# Substitutions in a minibinder against a CARDB domain-containing protein

The target was a CARDB domain-containing protein from Actinobacteria bacterium ADurb.Bin346.

Target sequence: MIADFKSVVNLTERRGVATIAPSVIFSPQILNEQDNYLIIKKGSQINVTINIENQGNVSENNVPVKATYTIQGVAKAEVKETAIELINPSEQKSVTFSGFSAHPGKKCELKIEAGPVENEVLMSNNVVVFKIMMEK

Starting binder sequence: DEEEELLERLIAQLLDYMERVLNAPSLEELEESWYEFQEFAHRVFNDPDVSLLIKMRLYRMYYKFERFVRALL

Predicted structure:
Amino acid sequence: MIADFKSVVNLTERRGVATIAPSVIFSPQILNEQDNYLIIKKGSQINVTINIENQGNVSENNVPVKATYTIQGVAKAEVKETAIELINPSEQKSVTFSGFSAHPGKKCELKIEAGPVENEVLMSNNVVVFKIMMEK
Amino acid sequence: DEEEELLERLIAQLLDYMERVLNAPSLEELEESWYEFQEFAHRVFNDPDVSLLIKMRLYRMYYKFERFVRALL
């Protein structure tokens, strides 16, 4: 039986999760990209969905995911948190953060952080930052 | 057109990594080539000089291949 092929391939323990920038979906949708800003269609709020990948060969439980949204000229960030209950090796899981404030015409940053997990090897892939601006 | 040339080059590189995974002659080489494939893809995904549209195109290839390989393992 070839049931344990995964066990054989995983000769050395590796751990790490990544936030995958190109998996991002905004609501309202991205219209285009200008000067490193994602231009978002006008709407009443901003929602984001993004995929987290287990890059390691060990299953991870209760992986924290945090979104921090900052608005030009506004001192207080909007912070939302969730967790992925289980993510197996090479699996991707979607997380959604809803209800960020709409500020048409303002430069905003959305930072999404996954993990870290215990003894993580690849820390540079945990964090992505999106520069966004909702159209006026 | 510079964007099309970049996309074609990155697709070719990604395909080269995929071929190394598919043709790995041992379990050790398979594991090594798998991590090299992931590392290359994420280096592109995190490159500020690569547009999101190009990254999204490569991501579709990456995702399909990753799921294909997981199904074999």

All structures and outcomes described here were computed, and none was measured experimentally.

## Trial 1: Met56 to Arg

Changing Met56 to Arg, in binder helix 3, was predicted to stabilize the complex. Methionine had rested against the target's Pro22. Arginine kept that contact and added a hydrogen bond to the backbone of target Val24, probably because it combines a long aliphatic stem with a hydrogen-donating tip. This variant became the parent sequence, the best design so far and the basis for further substitutions.

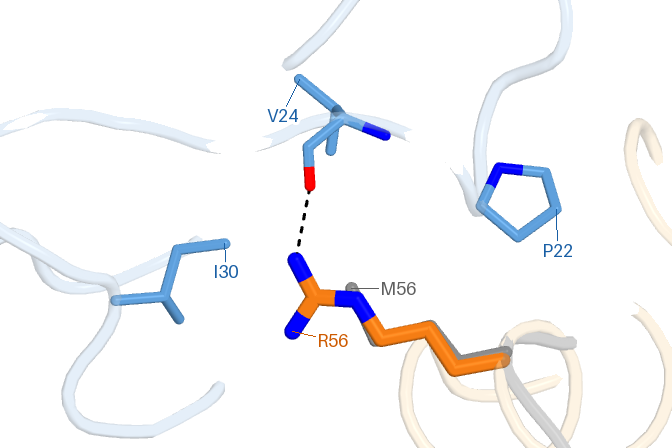
Met56 to Arg, with the old side chain in gray, the new one in orange and target Pro22, Val24 and Ile30 in blue. In every panel, a dashed line is a polar contact in that particular model; only those that persist from model to model count as bonds in the text.

## Trial 2: Ala24 to Leu and Tyr35 to Gln

Ala24 to Leu, in a binder loop, together with Tyr35 to Gln, in helix 2, was predicted to destabilize the complex severely. Alanine had grazed target Met1, and leucine found no lasting partner. Tyrosine had lain against target Arg14, which glutamine scarcely reached, and the binder shifted position. Losing the aromatic face beside that arginine may have mattered, but the two substitutions could not be separated.

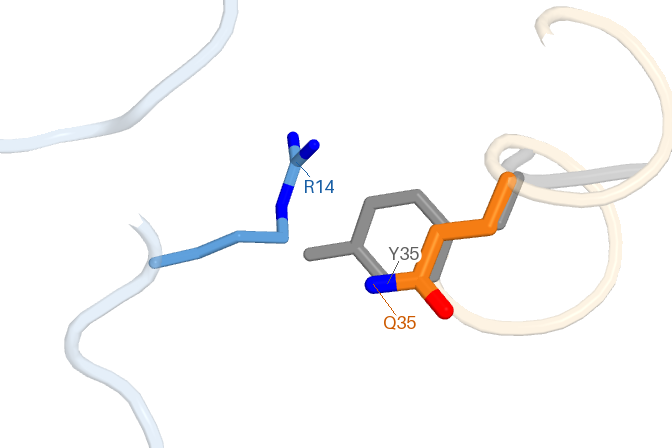
Tyr35 to Gln near target Arg14, with the old binder superposed on the new pose.

## Trial 3: Tyr59 to Leu

Replacing Tyr59 with Leu, in helix 3, was predicted to destabilize the complex. Tyrosine had contacted the target's Ile20, Pro22, Ser23 and Gln92, and hydrogen-bonded to Asn51 and Gln92. Leucine still met Ile20, Pro22 and Ser23, but had no hydroxyl to offer. The binder's Tyr63 picked up bonds to Asn51 and Gln92, apparently without making up the loss.

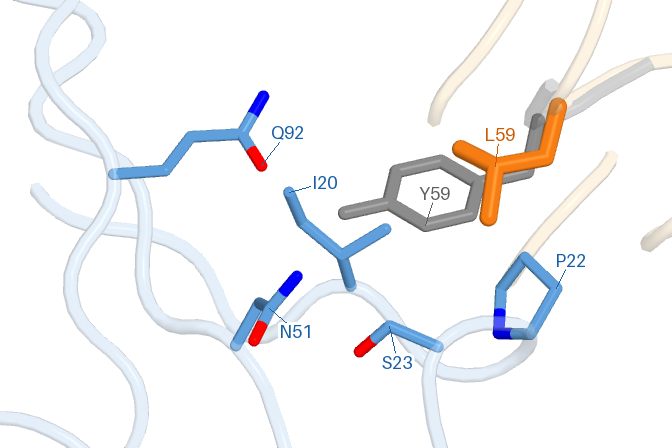
Tyr59 to Leu beside target Ile20, Pro22, Ser23, Asn51 and Gln92.

## Trial 4: Glu66 to Pro

Glu66 to Pro, further along helix 3, left the predicted stability essentially unchanged and was not kept. Glutamate had touched target Ser90 and hydrogen-bonded to Gln92, but it also sat near the like charge of target Glu53. Proline made no persistent contact. Relief of that repulsion may have offset the lost interactions and the usual cost of proline in a helix.

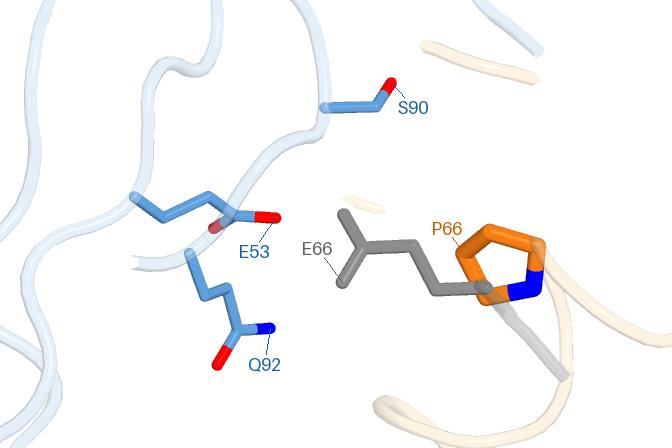
Glu66 to Pro near target Glu53, Ser90 and Gln92.

## Trial 5: Gln38 to Phe and Ser51 to Phe

With Gln38 to Phe in helix 2 and Ser51 to Phe in a loop, a large destabilization of the complex was predicted. Gln38 had brushed the target's Glu53 and Gln55, and Ser51 its Glu33. The variant could not be placed reliably, so its contacts were unknown. Bulky nonpolar rings might suit these polar margins poorly, though either substitution could have been responsible.

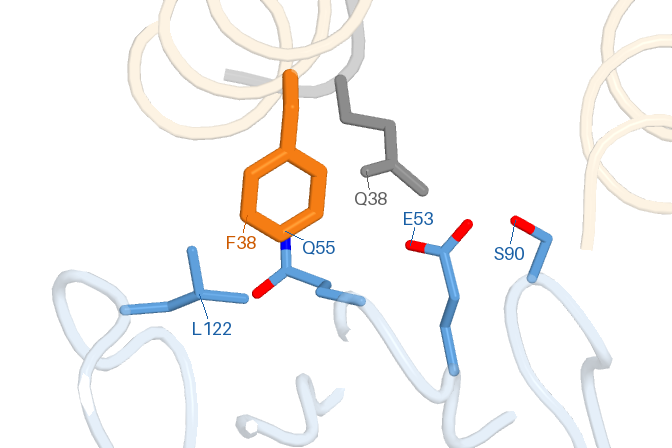
Gln38 to Phe, superposed on the earlier pose, near target Glu53, Gln55, Ser90 and Leu122.

## Trial 6: Tyr59 to Thr

Threonine in place of Tyr59 was predicted to destabilize the complex strongly. Of the tyrosine's target partners, only Pro22 remained. Helix 2 suffered too, as the binder's His42, Phe45 and Asn46 lost interactions with target Glu53, Ile20 and Asn125, respectively. Threonine has a hydroxyl, but on a much shorter side chain. Its faring worse than leucine suggested that filling this site mattered along with reaching the polar partners.

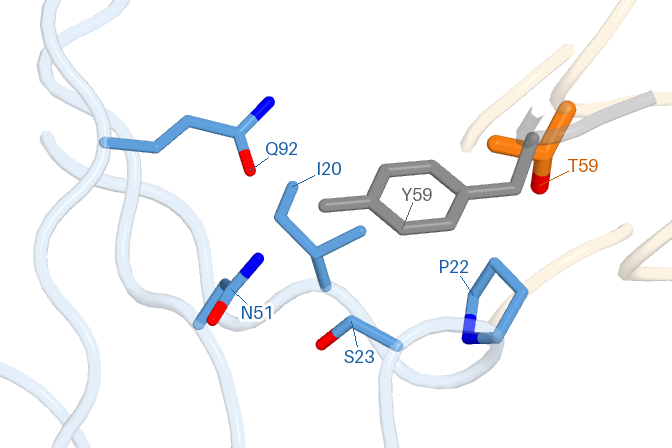
Tyr59 to Thr beside target Ile20, Pro22, Ser23, Asn51 and Gln92.

## Trial 7: Arg56 to Leu and Tyr59 to Met

Combining Arg56 to Leu with Tyr59 to Met, both in helix 3, was predicted to destabilize the complex greatly. No dependable binding arrangement emerged. Neither new side chain could reproduce the hydrogen bonds that arginine had made to target Val24 and tyrosine to Asn51 and Gln92. That was a plausible cause, although each substitution's share was unknown.

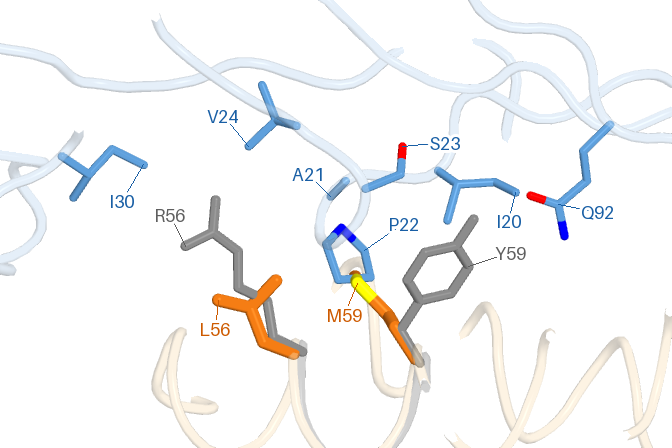
Arg56 to Leu and Tyr59 to Met, superposed on the earlier pose, around target Ile20 to Val24, Ile30 and Gln92.

## Trial 8: Leu30 to Glu and Glu66 to Asp

Leu30 to Glu, in helix 2, and Glu66 to Asp, in helix 3, were together predicted to destabilize the complex. Leu30 had lacked a stable partner in the parent sequence, whereas glutamate brought a charge against the target's nonpolar Met1 and Val8. Asp66 gave up the contacts with target Ser90 and Gln92 yet stayed near Glu53. Both changes looked unfavorable, and a new salt bridge from binder Glu31 to target Arg14 evidently did not compensate.

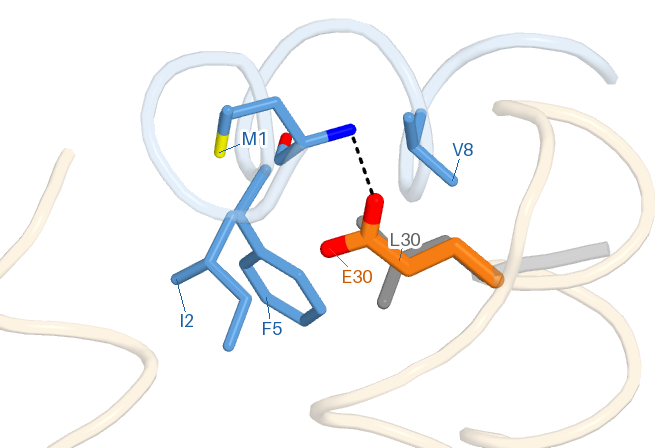
Leu30 to Glu near target Met1, Ile2, Phe5 and Val8, with the old binder superposed on the new pose.

## Trial 9: Asn46 to His and Arg70 to Leu

Asn46 to His, in helix 2, paired with Arg70 to Leu, in helix 3, was predicted to stabilize the complex. Asparagine had hydrogen-bonded to target Asn125. The larger histidine settled against both Thr19 and Asn125, bonding to their backbones and to the Thr19 side chain. Leu70 kept arginine's contact with target Ser90 but lost its bond to the Pro89 backbone, while binder Arg67 gained one to the Ser90 backbone. Histidine seemed the likelier contributor, though it was not tested alone. Both substitutions entered the parent sequence.

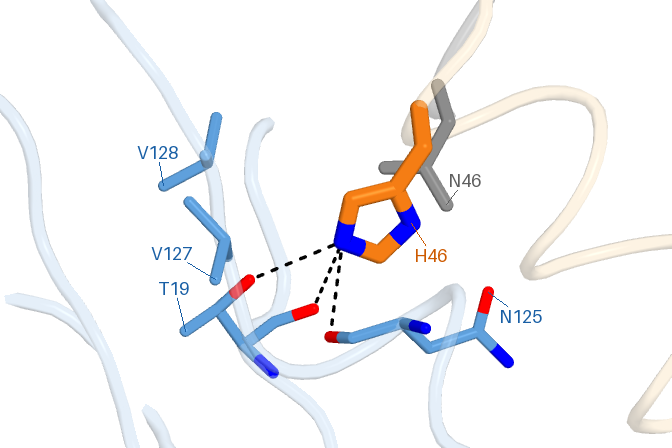
Asn46 to His among target Thr19, Asn125, Val127 and Val128.

## Trial 10: Leu27 to Ala and Phe45 to Leu

The helix 2 substitutions Leu27 to Ala and Phe45 to Leu were predicted to destabilize the complex markedly. Ala27 touched target Val8, where leucine had made no consistent contact in the parent sequence. Phenylalanine had spanned target Ile20 and Pro22, but Leu45 reached only Pro22. The binder moved, and its Lys55 also left Pro22. The smaller side chain at 45 may have covered this nonpolar patch too thinly.

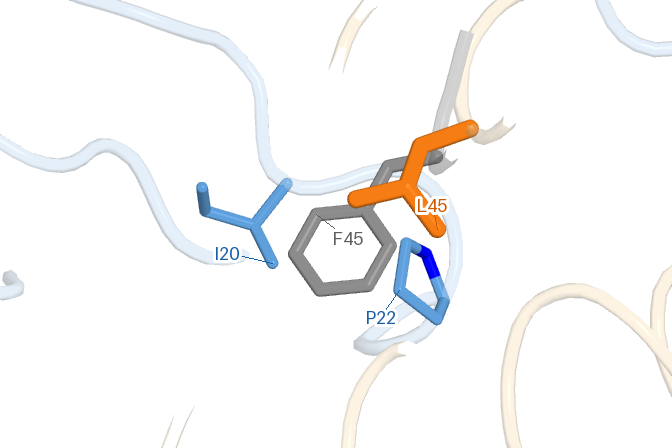
Phe45 to Leu beside target Ile20 and Pro22.

## Trial 11: Leu30 to Ala and Phe45 to Leu

When Leu30 to Ala accompanied Phe45 to Leu in helix 2, the prediction was a sharply destabilized complex. Ala30 met target Phe5, where leucine had held no regular contact. Leu45 again missed Ile20, and binder Lys55 again lost Pro22. The repeated pattern pointed toward the phenylalanine, although both trials also trimmed a leucine that might have supported the binder's fold.

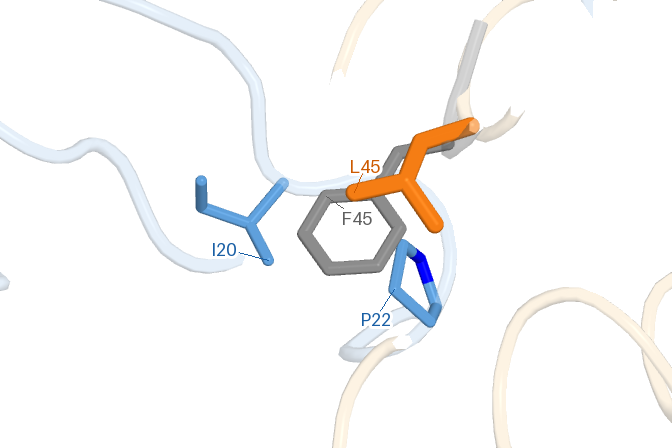
Phe45 to Leu in this variant, with target Ile20 and Pro22.

## Trial 12: Arg56 to Lys and Tyr59 to Val

Arg56 to Lys with Tyr59 to Val, in helix 3, was predicted to destabilize the complex substantially. Arginine had by now been bonding to the backbones of target Pro22 and Val24, and lysine kept the Pro22 bond but not the other. Valine touched only Pro22, abandoning the tyrosine's hydrogen bonds. Its resemblance to threonine suggested that position 59 could explain much of the loss, leaving the effect of lysine uncertain.

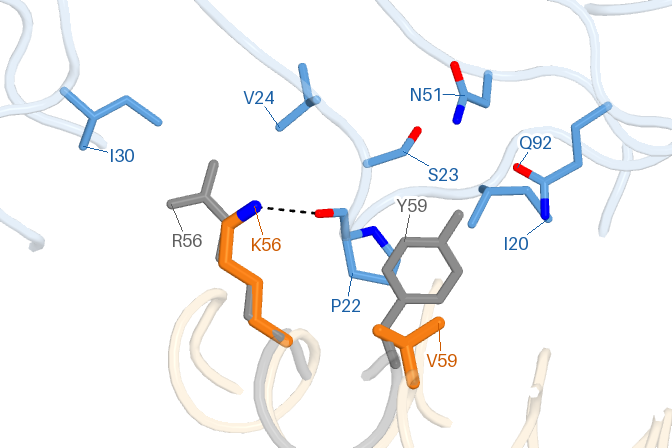
Arg56 to Lys and Tyr59 to Val around target Pro22, Val24, Asn51 and Gln92.

## Trial 13: Glu31 to Lys and Arg56 to Phe

For Glu31 to Lys in helix 2 plus Arg56 to Phe in helix 3, the model predicted a heavily destabilized complex. Glu31 had only skimmed the target's Asn10, Leu11 and Asn57. The variant's position on the target was too uncertain to read contacts from. Phenylalanine could not have supplied arginine's bonds to the target backbone, but the charge reversal at 31 might also have contributed.

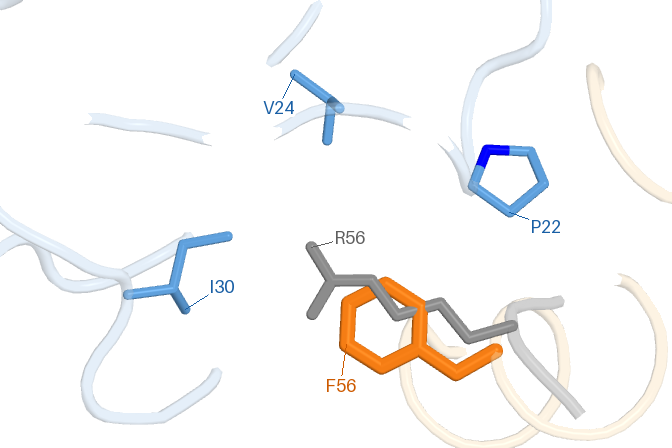
Arg56 to Phe, superposed on the earlier pose, near target Pro22, Val24 and Ile30.

## Trial 14: Leu73 to Ser

Leu73 to Ser, at the binder's C-terminus, was predicted neither to stabilize nor to destabilize the complex appreciably. Leucine had lightly touched target Ile2, while serine lay against Phe5 and Lys6. A chain end can often rearrange at little cost, which may explain the tolerance. The parent sequence kept its leucine.

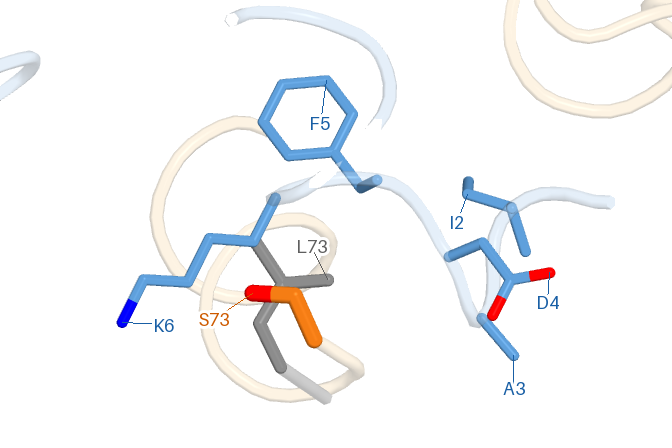
Leu73 to Ser beside target Ile2 to Lys6.

## Trial 15: His42 to Asp and Tyr63 to Glu

Introducing His42 to Asp in helix 2 and Tyr63 to Glu in helix 3 was predicted to stabilize the complex. Histidine had hydrogen-bonded to target Glu53 and contacted Gln55 and Asn125. Aspartate, a good acceptor for an amide, bonded to Gln55 instead and stayed against Asn125. Glu63 largely withdrew from target Gln92, where tyrosine had rested. Nearby, binder Gln38 gained contact with Gln55 and His46 with Val128, while Phe45 lost Ile20. These mixed changes did not clearly explain the gain. Both substitutions were carried into the parent sequence.

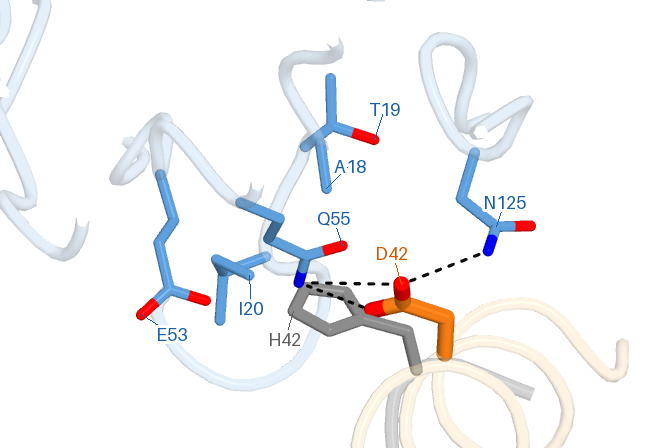
His42 to Asp near target Thr19, Ile20, Glu53, Gln55 and Asn125.

## Trial 16: Glu31 to Val

Exchanging Glu31 for Val, in helix 2, made no real difference to the predicted stability. Glutamate had been in marginal contact with the target's Val9, Leu11 and Thr12, and valine nestled against Val9. That small nonpolar contact apparently added little, and the substitution was not retained.

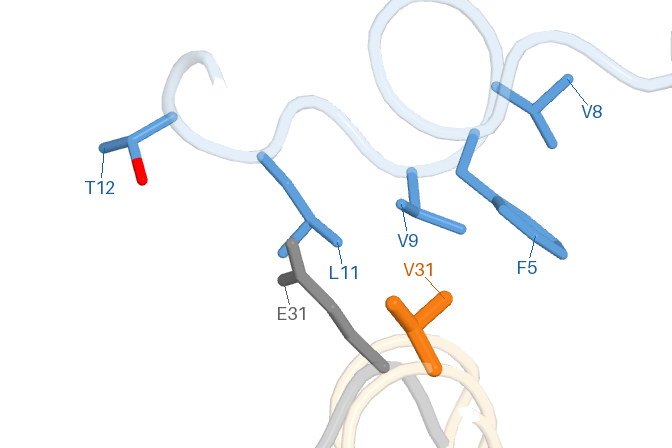
Glu31 to Val near target Val8, Val9, Leu11 and Thr12.

## Trial 17: Leu52 to Val and Tyr59 to His

Leu52 to Val and Tyr59 to His, both in helix 3, were predicted to destabilize the complex considerably. Leucine had lain against target Val24 and Leu38, with its backbone bonded to Glu33. No trustworthy placement was obtained for the variant. Valine might have fallen short of that nonpolar pair, and histidine, though aromatic and polar, lacks the reach of the tyrosine that had bonded to target Asn51 and Gln92.

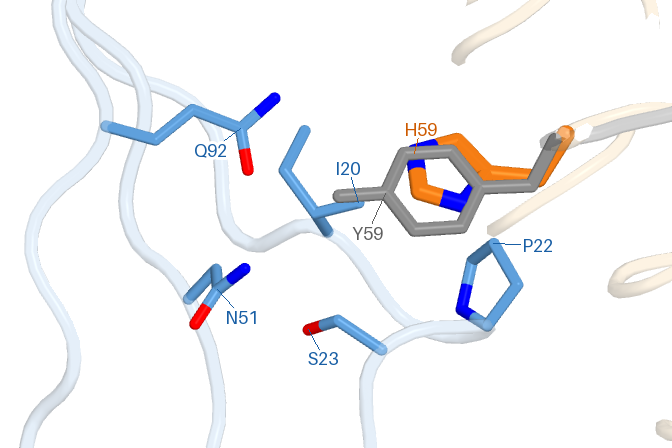
Tyr59 to His with target Ile20, Pro22, Ser23, Asn51 and Gln92.

## The final design and what the target favors

The best design came from trial 15 and carried His42 to Asp, Asn46 to His, Met56 to Arg, Tyr63 to Glu and Arg70 to Leu. It was predicted to form a far more stable complex than the starting binder, with a confidently modelled interface.

Final binder sequence: DEEEELLERLIAQLLDYMERVLNAPSLEELEESWYEFQEFADRVFHDPDVSLLIKRRLYRMYEKFERFVLALL

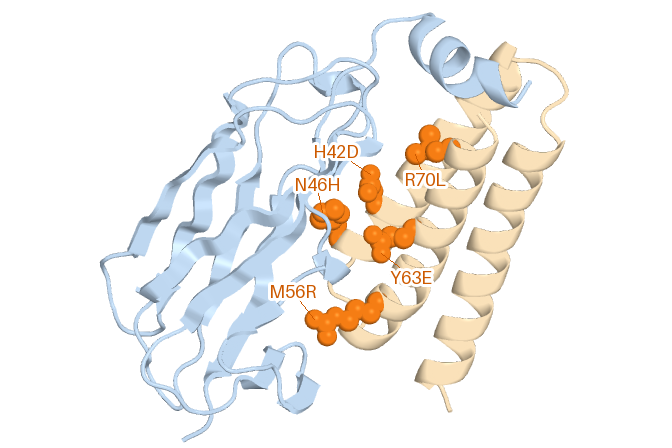
The final complex, with the target in pale blue, the binder in pale orange and the side chains that differ from the start as orange spheres.

The predictions favored nonpolar cover around the target's Pro22, combined with side chains long enough to hydrogen-bond beside it. The clearest cases were binder Tyr59, which covered Ile20 to Ser23 while reaching Asn51 and Gln92, and Arg56, which bonded to the backbone at Pro22 and Val24. Paired substitutions gave weaker support for aromatic residues at binder positions 45 and 35, against target Pro22 and Arg14, and for leucine at 52, against Val24 and Leu38.

At the polar patch formed by target Thr19, Gln55 and Asn125, the preferred designs had histidine at binder position 46 and aspartate at 42, although neither was tested alone. Positions 31, 66 and 73 each tolerated a very different side chain without a predicted gain. The predictions argued most firmly against shortening Tyr59. More tentatively, they disfavored removing Arg56, shrinking Phe45, adding a charge at position 30 and placing bulky rings at 38 and 51.